Designing a minibinder against a class II aldolase

The target is a class II aldolase from the Terrabacteria group: MRKRLLMTEDDVRRELVQCGTKLADMGLIQGTWGNLSARLDQDFFLITPSGADYYGILPEDIVKVDMRDGTYEAGKHPSSERLMHQLIYLNRPDLGGIVHTHSPYCSVFAACRKDLVTSRLDYPCASYAVSGSRKLAVNVSQIMLGHDGCILSNHGFVCGAADLTAALALAAEAEKAAEEMLK

The starting binder is: MDKEELLELIAANYREAWRTEGGKPSEAEQITFTASIMVREAMGISREEAERLARRMLAELEAELEAEAARN

Folding the sequences together gives this model.
């Protein structure tokens, strides 16, 4: 049985809060930018709120989103990039966690619209699309059919893995690789 | 790619993003622009100095783009 199937919704909310703090501590996000999500089951995922201070997010601030139609609880404010996460989960049922970063070295690749490719990593750069748009979500989700992450033109980096801890590790690895390639 | 080529590419891509949106890109994209410049500039100057240069470069580029929009 997969680890995600044994966790309650509240357990997943707490994991998201903890992982958001870890991303901020690692320098992988800028201000309130970036977002992360976790699959709850085949129909729902949980995502960080828009504009949130990662050190101030509470489990109740995390937003539950229906993958089937993108609906969520009234009075909640999910990340403006929730559609990108939704489409990735729909295309990749094996993914349980998604991390979207604005880390400094990956930002150079994003601004230059360059693939991040090493002997171990292969993260294509998705074509430019407006932040938060359906076109961005479609571009990214299509690349991620064959890759576990991609650079987002003029924007940042996104990756997915079996769970949040693994996705966070991929984001950290990508930033380290980007740094090494630029130095 | 040398530093000047990299900076020119970053600026060109920001101009294209501005054109695509029909105006100033989102704050997320602005932050990516300044972060990318700060990384490249900091490789030979202080972090504080790199931040000032990145913000100046962004401001100058946006003023250029606003002036172009006003002429059309």
């Amino acid at each position: 049985m997969r680890k995600r199937l044994l966790m309650t919704e509240d357990d997943v909310r707490r994991e998201l809060v903890q992982c958001g703090t870890k991303l901020a501590d690692m320098g992988l996000i800028q201000g309130t930018w970036g977002n992360l999500s976790a699959r709850l089951d085949q129909d729902f995922f949980l995502i960080t709120p828009s504009g949130a201070d990662y050190y101030g997010i509470l489990p109740e601030d995390i937003v539950k989103v229906d993958m089937r139609d993108g609906t969520y609880e009234a009075g909640k404010h999910p990340s403006s990039e929730r559609l990108m996460h939704q489409l990735i989960y729909l295309n990749r049922p094996d993914l349980g966690g998604i991390v979207h970063t604005h880390s400094p070295y990956c930002s150079v690749f994003a601004a230059c619209r360059k693939d991040l490719v090493t002997s171990r990593l292969d993260y294509p750069c998705a074509s430019y699309a407006v932040s938060g748009s359906r076109k961005l979500a479609v571009n990214v989700s299509q690349i991620m059919l064959g890759h576990d992450g991609c650079i987002l033109s003029n924007h940042g980096f996104v990756c997915g893995a079996a769970d949040l801890t693994a996705a966070l590790a991929l984001a950290a690895e990508a930033e380290k690789a980007a740094e090494e390639m630029l130095k | 790619m040398d530093k000047e080529e990299l900076l020119e590419l970053i600026a060109a891509n920001y101009r294209e993003a501005w054109r695509t949106e029909g105006g100033k890109p989102s704050e997320a994209e602005q932050i990516t622009f300044t972060a990318s410049i700060m990384v490249r500039e900091a490789m030979g100057i202080s972090r504080e100095e790199a931040e000032r240069l990145a913000r100046r470069m962004l401001a100058e580029l946006e003023a250029e783009l606003e002036a172009e929009a006003a002429r059309n």

All structures and effects described here come from computation, and none from experiment.

Problem. The first mutant carries N13L, E29D and S36A. In the starting baseline, binder N13 hydrogen-bonds to the target's A111, C112, R113 and N154, E29 bonds to target Y128 and S131, and S36 rests on target V108. Is it a stronger or a weaker candidate for binding?

Solution. Much weaker, by prediction, and no reliable bound arrangement emerges. Leucine cannot make asparagine's side-chain hydrogen bonds, a plausible cause, though the edits are not tested separately.

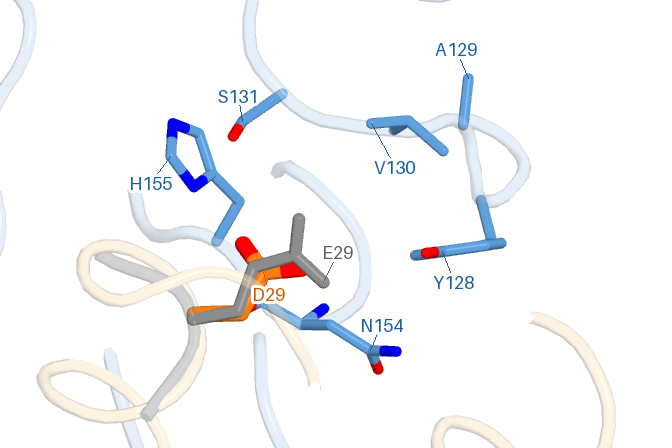
E29D beside target Y128, S131 and H155, with the old side chain gray, the new one orange and target residues blue. These views use one predicted model apiece and draw its polar contacts as dashes; the discussion ignores those that don't recur across predictions.

Problem. Consider E16D, E27N and E29S. Binder E16 forms a salt bridge with target R113, E27 lies against target W33, and E29 bonds to target Y128 and S131. Does this mutant outperform the baseline?

Solution. Yes, by a wide predicted margin, and it becomes the baseline. The binder repositions: D16 keeps the bridge and also packs against R113, N27 bonds to the target's N154 backbone, and S29 only grazes W33. Binder M1 and L6 reach target K114. Shorter side chains may let the helices settle better.

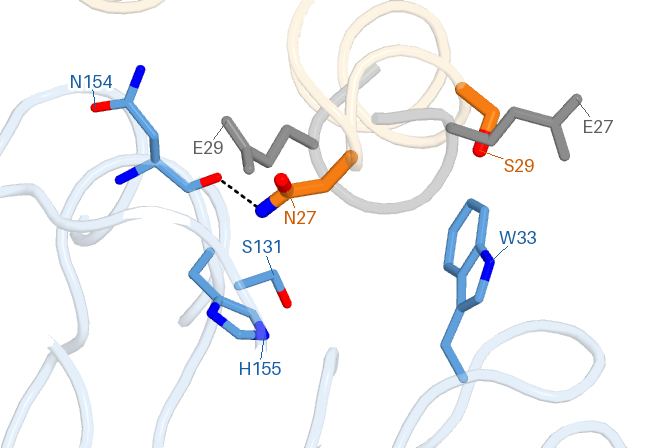
E29S and E27N near target W33, S131 and N154, with the earlier binder overlaid on the mutant's pose.

Problem. Now take D16E, A17G and E41N. Binder D16 pairs with target R113, A17 touches target Y128, and E41 hydrogen-bonds to target Y105. Do these edits gain affinity?

Solution. No, predicted affinity falls sharply. E16 keeps the bridge without the packing, while G17 and N41 hardly reach the target. Glycine may also loosen the first helix.

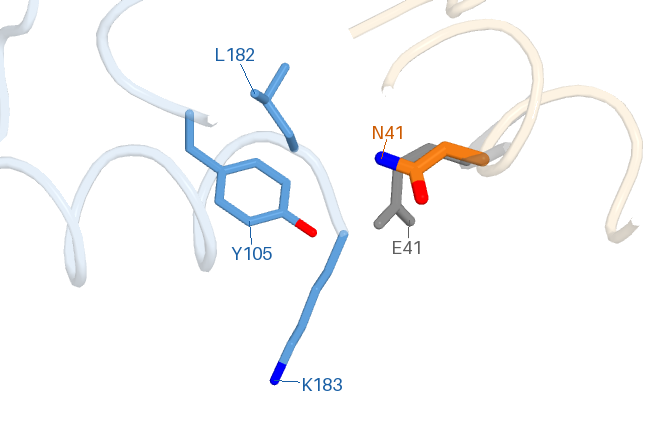
E41N near target Y105, L182 and K183.

Problem. D16Y replaces the binder's partner for target R113, and S26P replaces a serine that brushes target S131. Is binding lower or higher afterward?

Solution. Lower, in the model. Y16 scarcely meets R113 and P26 has no lasting contact. Binder E21 takes up a bridge to R113, but N13 loses its backbone bonds, suggesting that the replacement bridge is poor compensation.

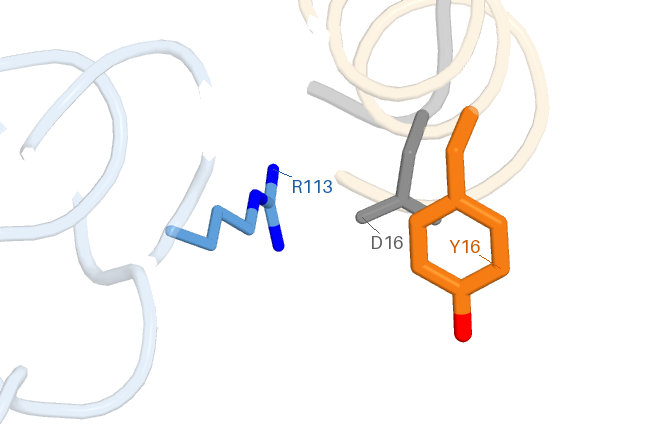
D16Y beside target R113.

Problem. Try L6W, D16W and Q30K. Binder L6 lies on target C112 and K114, D16 bridges to target R113, and binder Q30 bonds to target H102 and H155. Is this a stronger or a weaker candidate?

Solution. Far weaker, it is predicted. W6 spreads onto target V108, F109 and L182, and W16 lies on R113 and Y128, but the salt bridge and position 30's hydrogen bonds disappear. Added bulk apparently cannot replace well-matched polar contacts.

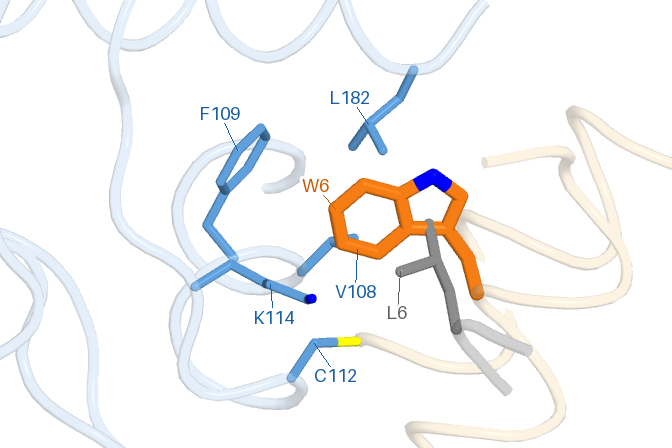
L6W among target V108, F109, C112, K114 and L182.

Problem. What about D16M, E21N and E41P? The original acids engage the target's R113, Y128 and Y105, respectively. Does the mutant outperform the baseline?

Solution. No, it is predicted to underperform badly, with no dependable docked structure. Methionine cannot form the salt bridge, and proline probably disrupts the second helix.

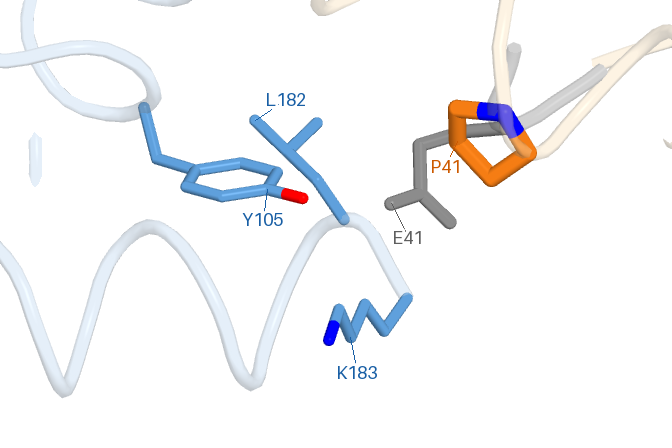
E41P near target Y105, L182 and K183, with the mutant overlaid on the baseline's pose.

Problem. Next come N13V, I37V and E41S. Binder N13 bonds to the target's A111 and C112 backbone, I37 covers target P104, Y105 and V108, and E41 bonds to Y105. Is there a gain of affinity?

Solution. No, the computed loss is large. The binder shifts, and although V37 keeps the same neighbours, S41 lets go and V13 merely packs on target A111 and N154. The target's backbone there probably needs a polar partner.

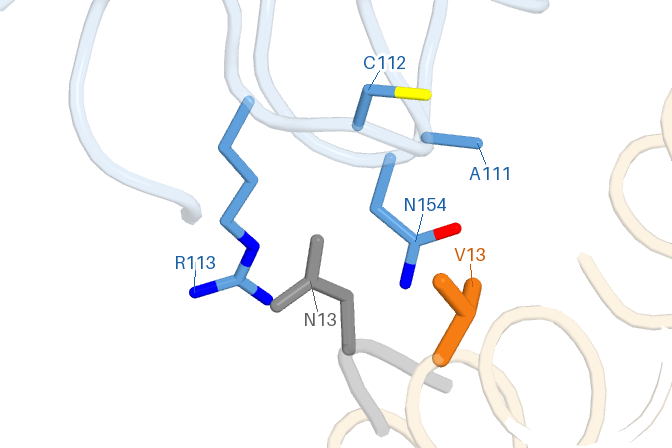
N13V beside target A111, C112, R113 and N154.

Problem. With S29Q, F33L and M38A, we change binder residues that skim target W33, rest on target P104 and rest on target V108, respectively. Is binding lower or higher?

Solution. Predicted binding is lower. Q29 finds no stable partner, L33 moves to W33, and A38 still touches V108. The binder shifts and I10 leaves target C112, so smaller hydrophobic side chains may seat it less well.

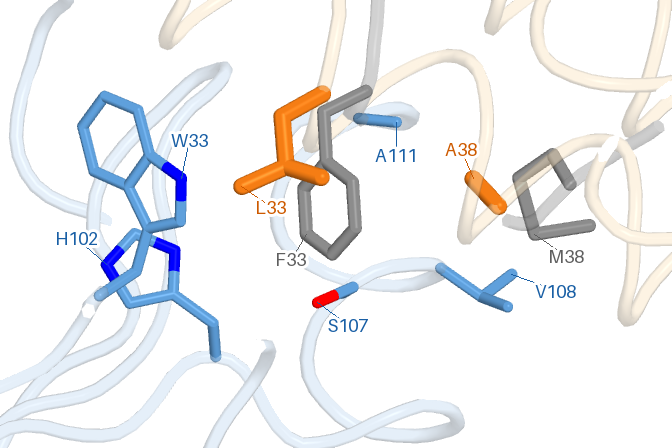
M38A and F33L near target W33, H102 and V108, with the baseline overlaid on the mutant's pose.

Problem. Suppose we make L9V, N13L and A17T. Binder L9 touches target C112, N13 bonds to the backbone there, and A17 touches target Y128. Stronger candidate, or weaker?

Solution. Much weaker, the model suggests. V9 retains C112 and T17 bonds to target N154, but L13 offers only packing, and binder L6 leaves C112. Again, losing N13's bonds is the likely cost.

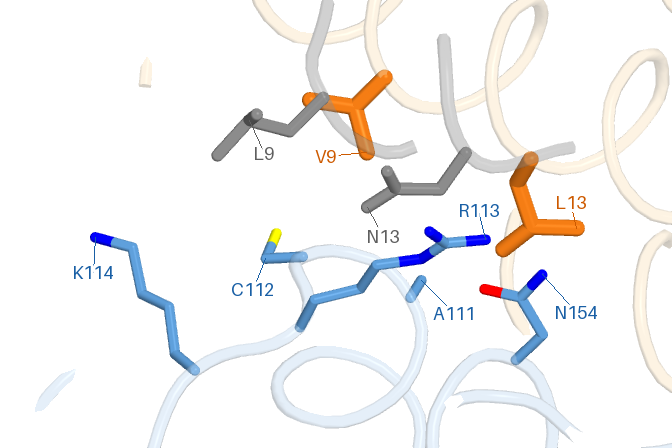
N13L and L9V near target A111, C112, R113 and N154.

Problem. Here are S26D, Q30D and F33L. Binder S26 grazes target S131, binder Q30 bonds to target H102 and H155, and F33 lies on target P104. Does this mutant outperform the baseline?

Solution. No, they are predicted to perform alike, and the baseline stays. D26 and L33 keep their predecessors' contacts, while D30 loses the hydrogen bonds. Those bonds may be dispensable, or offset by binder N27 and T34 packing on target N154 and A111.

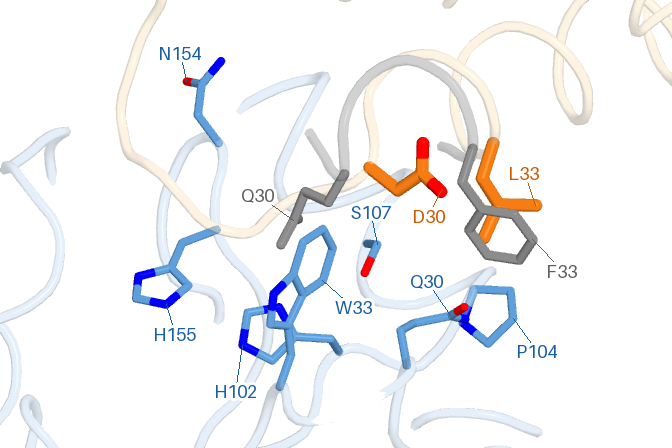
Q30D and F33L near target W33, H102, P104 and H155.

Problem. Take L6S, E21K and S29K. Binder L6 packs against target C112 and K114, E21 engages target Y128 and V130, and S29 brushes target W33. Does affinity improve?

Solution. No, it is expected to drop. K29 reaches W33, but S6 hardly touches C112 and K21 disengages. The first helix probably suffers from losing its hold at both ends.

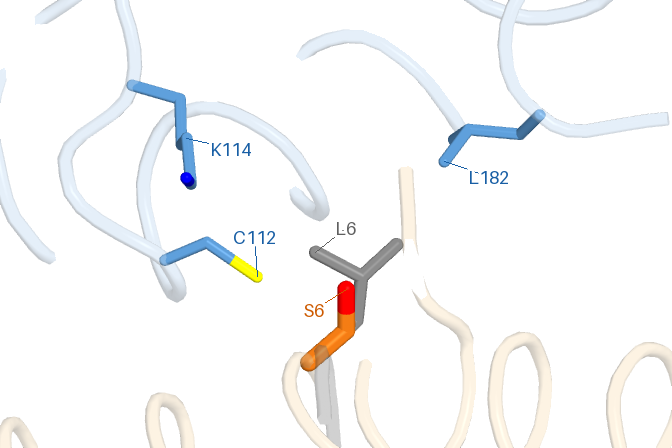
L6S near target C112, K114 and L182.

Problem. A17D, S26T and I31M change a binder alanine on target Y128 and residues lightly touching target S131 and A111. Is binding lower or higher?

Solution. Lower, as modelled. D17 bridges to target R113 and bonds to target N154, T26 meets target V130, and M31 stays marginal. Yet binder D16 loses its bridge and N13 its backbone bonds. The new acid seems to compete with existing contacts.

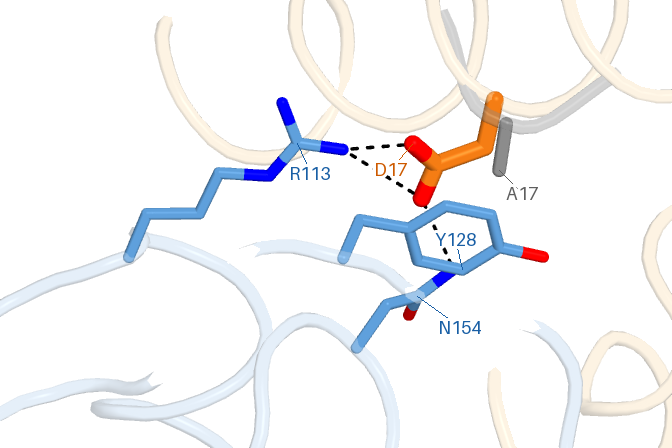
A17D among target R113, Y128 and N154.

Problem. Consider K3E, Y14G and E21D. Binder K3 grazes target L182 and K183, Y14 grazes target N154, and E21 engages target Y128 and V130. Is the candidate stronger or weaker?

Solution. Neither; it is predicted to be about equivalent and is not kept. E3 loses contact, G14 remains marginal, and despite a shift, D21 still bonds to Y128. Keeping that bond while editing peripheral residues may explain the tolerance.

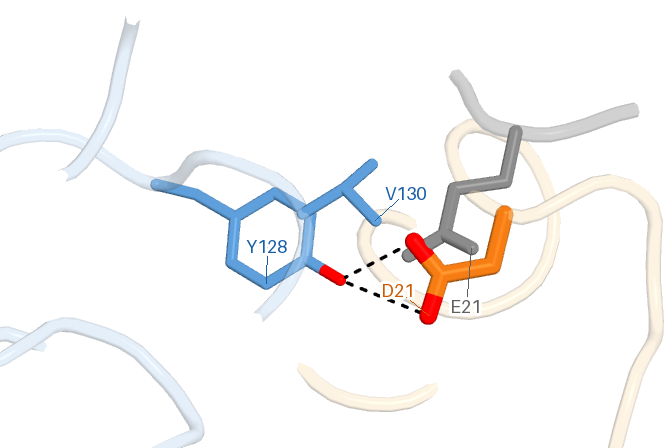
E21D beside target Y128 and V130.

Problem. Now try T20I and N27E. Binder T20 rests on target Y128, and N27 bonds to the target's N154 backbone. Does the mutant outperform the baseline?

Solution. Yes, it is predicted to, and it becomes the baseline. I20 gives Y128 a more hydrophobic neighbour. With the binder repositioned, E27 packs against target W33, H102 and H155 and bonds to S131 and H155, while binder I31 reaches H102. These gains apparently outweigh repulsion from nearby target E81. The starting design also had E27, so its value probably depends on its surroundings.

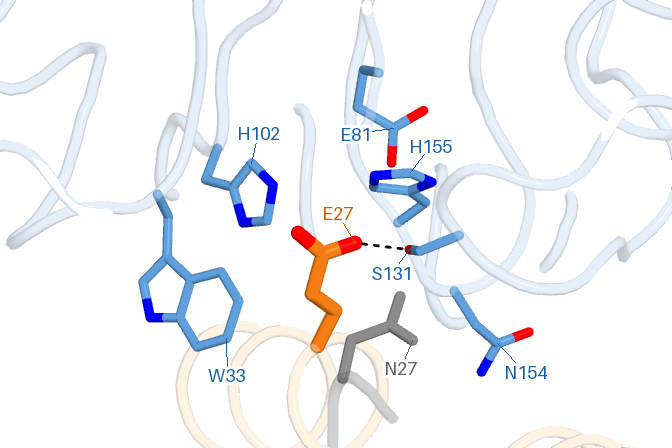
N27E among target W33, E81, H102, S131 and H155.

Problem. E21R replaces the binder's partner for target Y128 and V130, and A28R replaces an alanine just touching target N154. Do these edits gain affinity?

Solution. No, they greatly reduce computed affinity. R21 only skims V130, R28 holds nothing, and the shifted binder's E27 leaves target W33. Like lysine, arginine at 21 cannot accept a hydrogen bond from Y128, which may contribute.

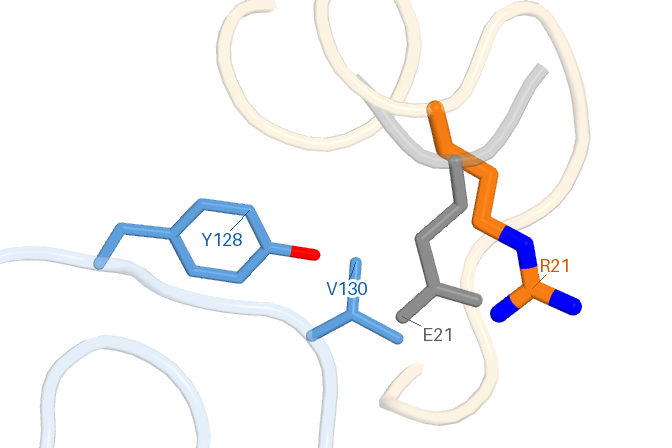
E21R near target Y128 and V130.

Problem. Take K3F and N13I. Binder K3 now bonds to the target's L182 backbone, and N13 bonds to target A111, C112 and R113. Is binding lower or higher?

Solution. Much lower, by prediction. F3 makes no lasting contact, I13 touches only A111, and binder M1 and L6 leave target K114. Hydrophobic replacements presumably leave these backbone groups unpaired.

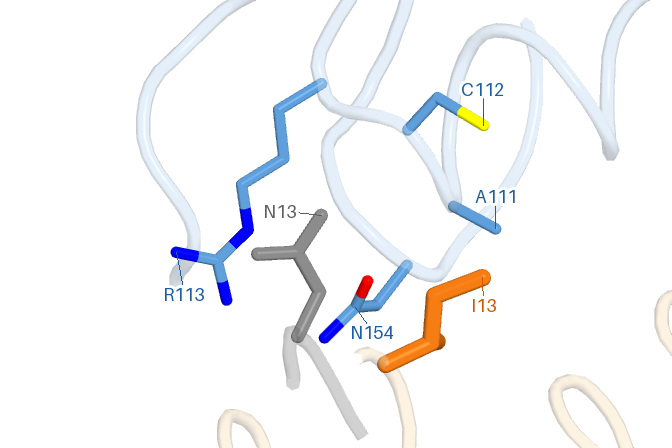
N13I near target A111, C112, R113 and N154.

The best design carries E16D, T20I and E29S, with position 27 back at glutamate, and is predicted to bind far better than the start: MDKEELLELIAANYRDAWRIEGGKPSEASQITFTASIMVREAMGISREEAERLARRMLAELEAELEAEAARN

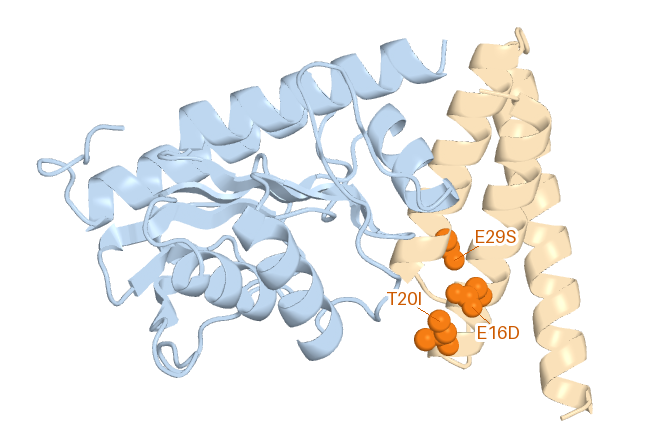
The final complex, with the target pale blue, the binder pale orange and side chains differing from the start as orange spheres.

What does this target want? Since edits always come in groups, single-position lessons are inferences. On the binder's first helix, the predictions favor asparagine at 13 for the target's A111 and C112 backbone, and aspartate at 16 for target R113. They favor aliphatic residues at 6, 9 and 10 around target C112, and alanine at 17, isoleucine at 20 and an acid at 21 against target Y128.

On the second helix, they favor glutamate at 27 bonding to target S131 and H155, a small serine at 29, isoleucine at 31 beside target H102, and hydrophobic residues at 35, 38 and 39 over target V108. They disfavor hydrophobic residues at 13, uncharged bulk at 16, a competing acid at 17 and positive charge at 21.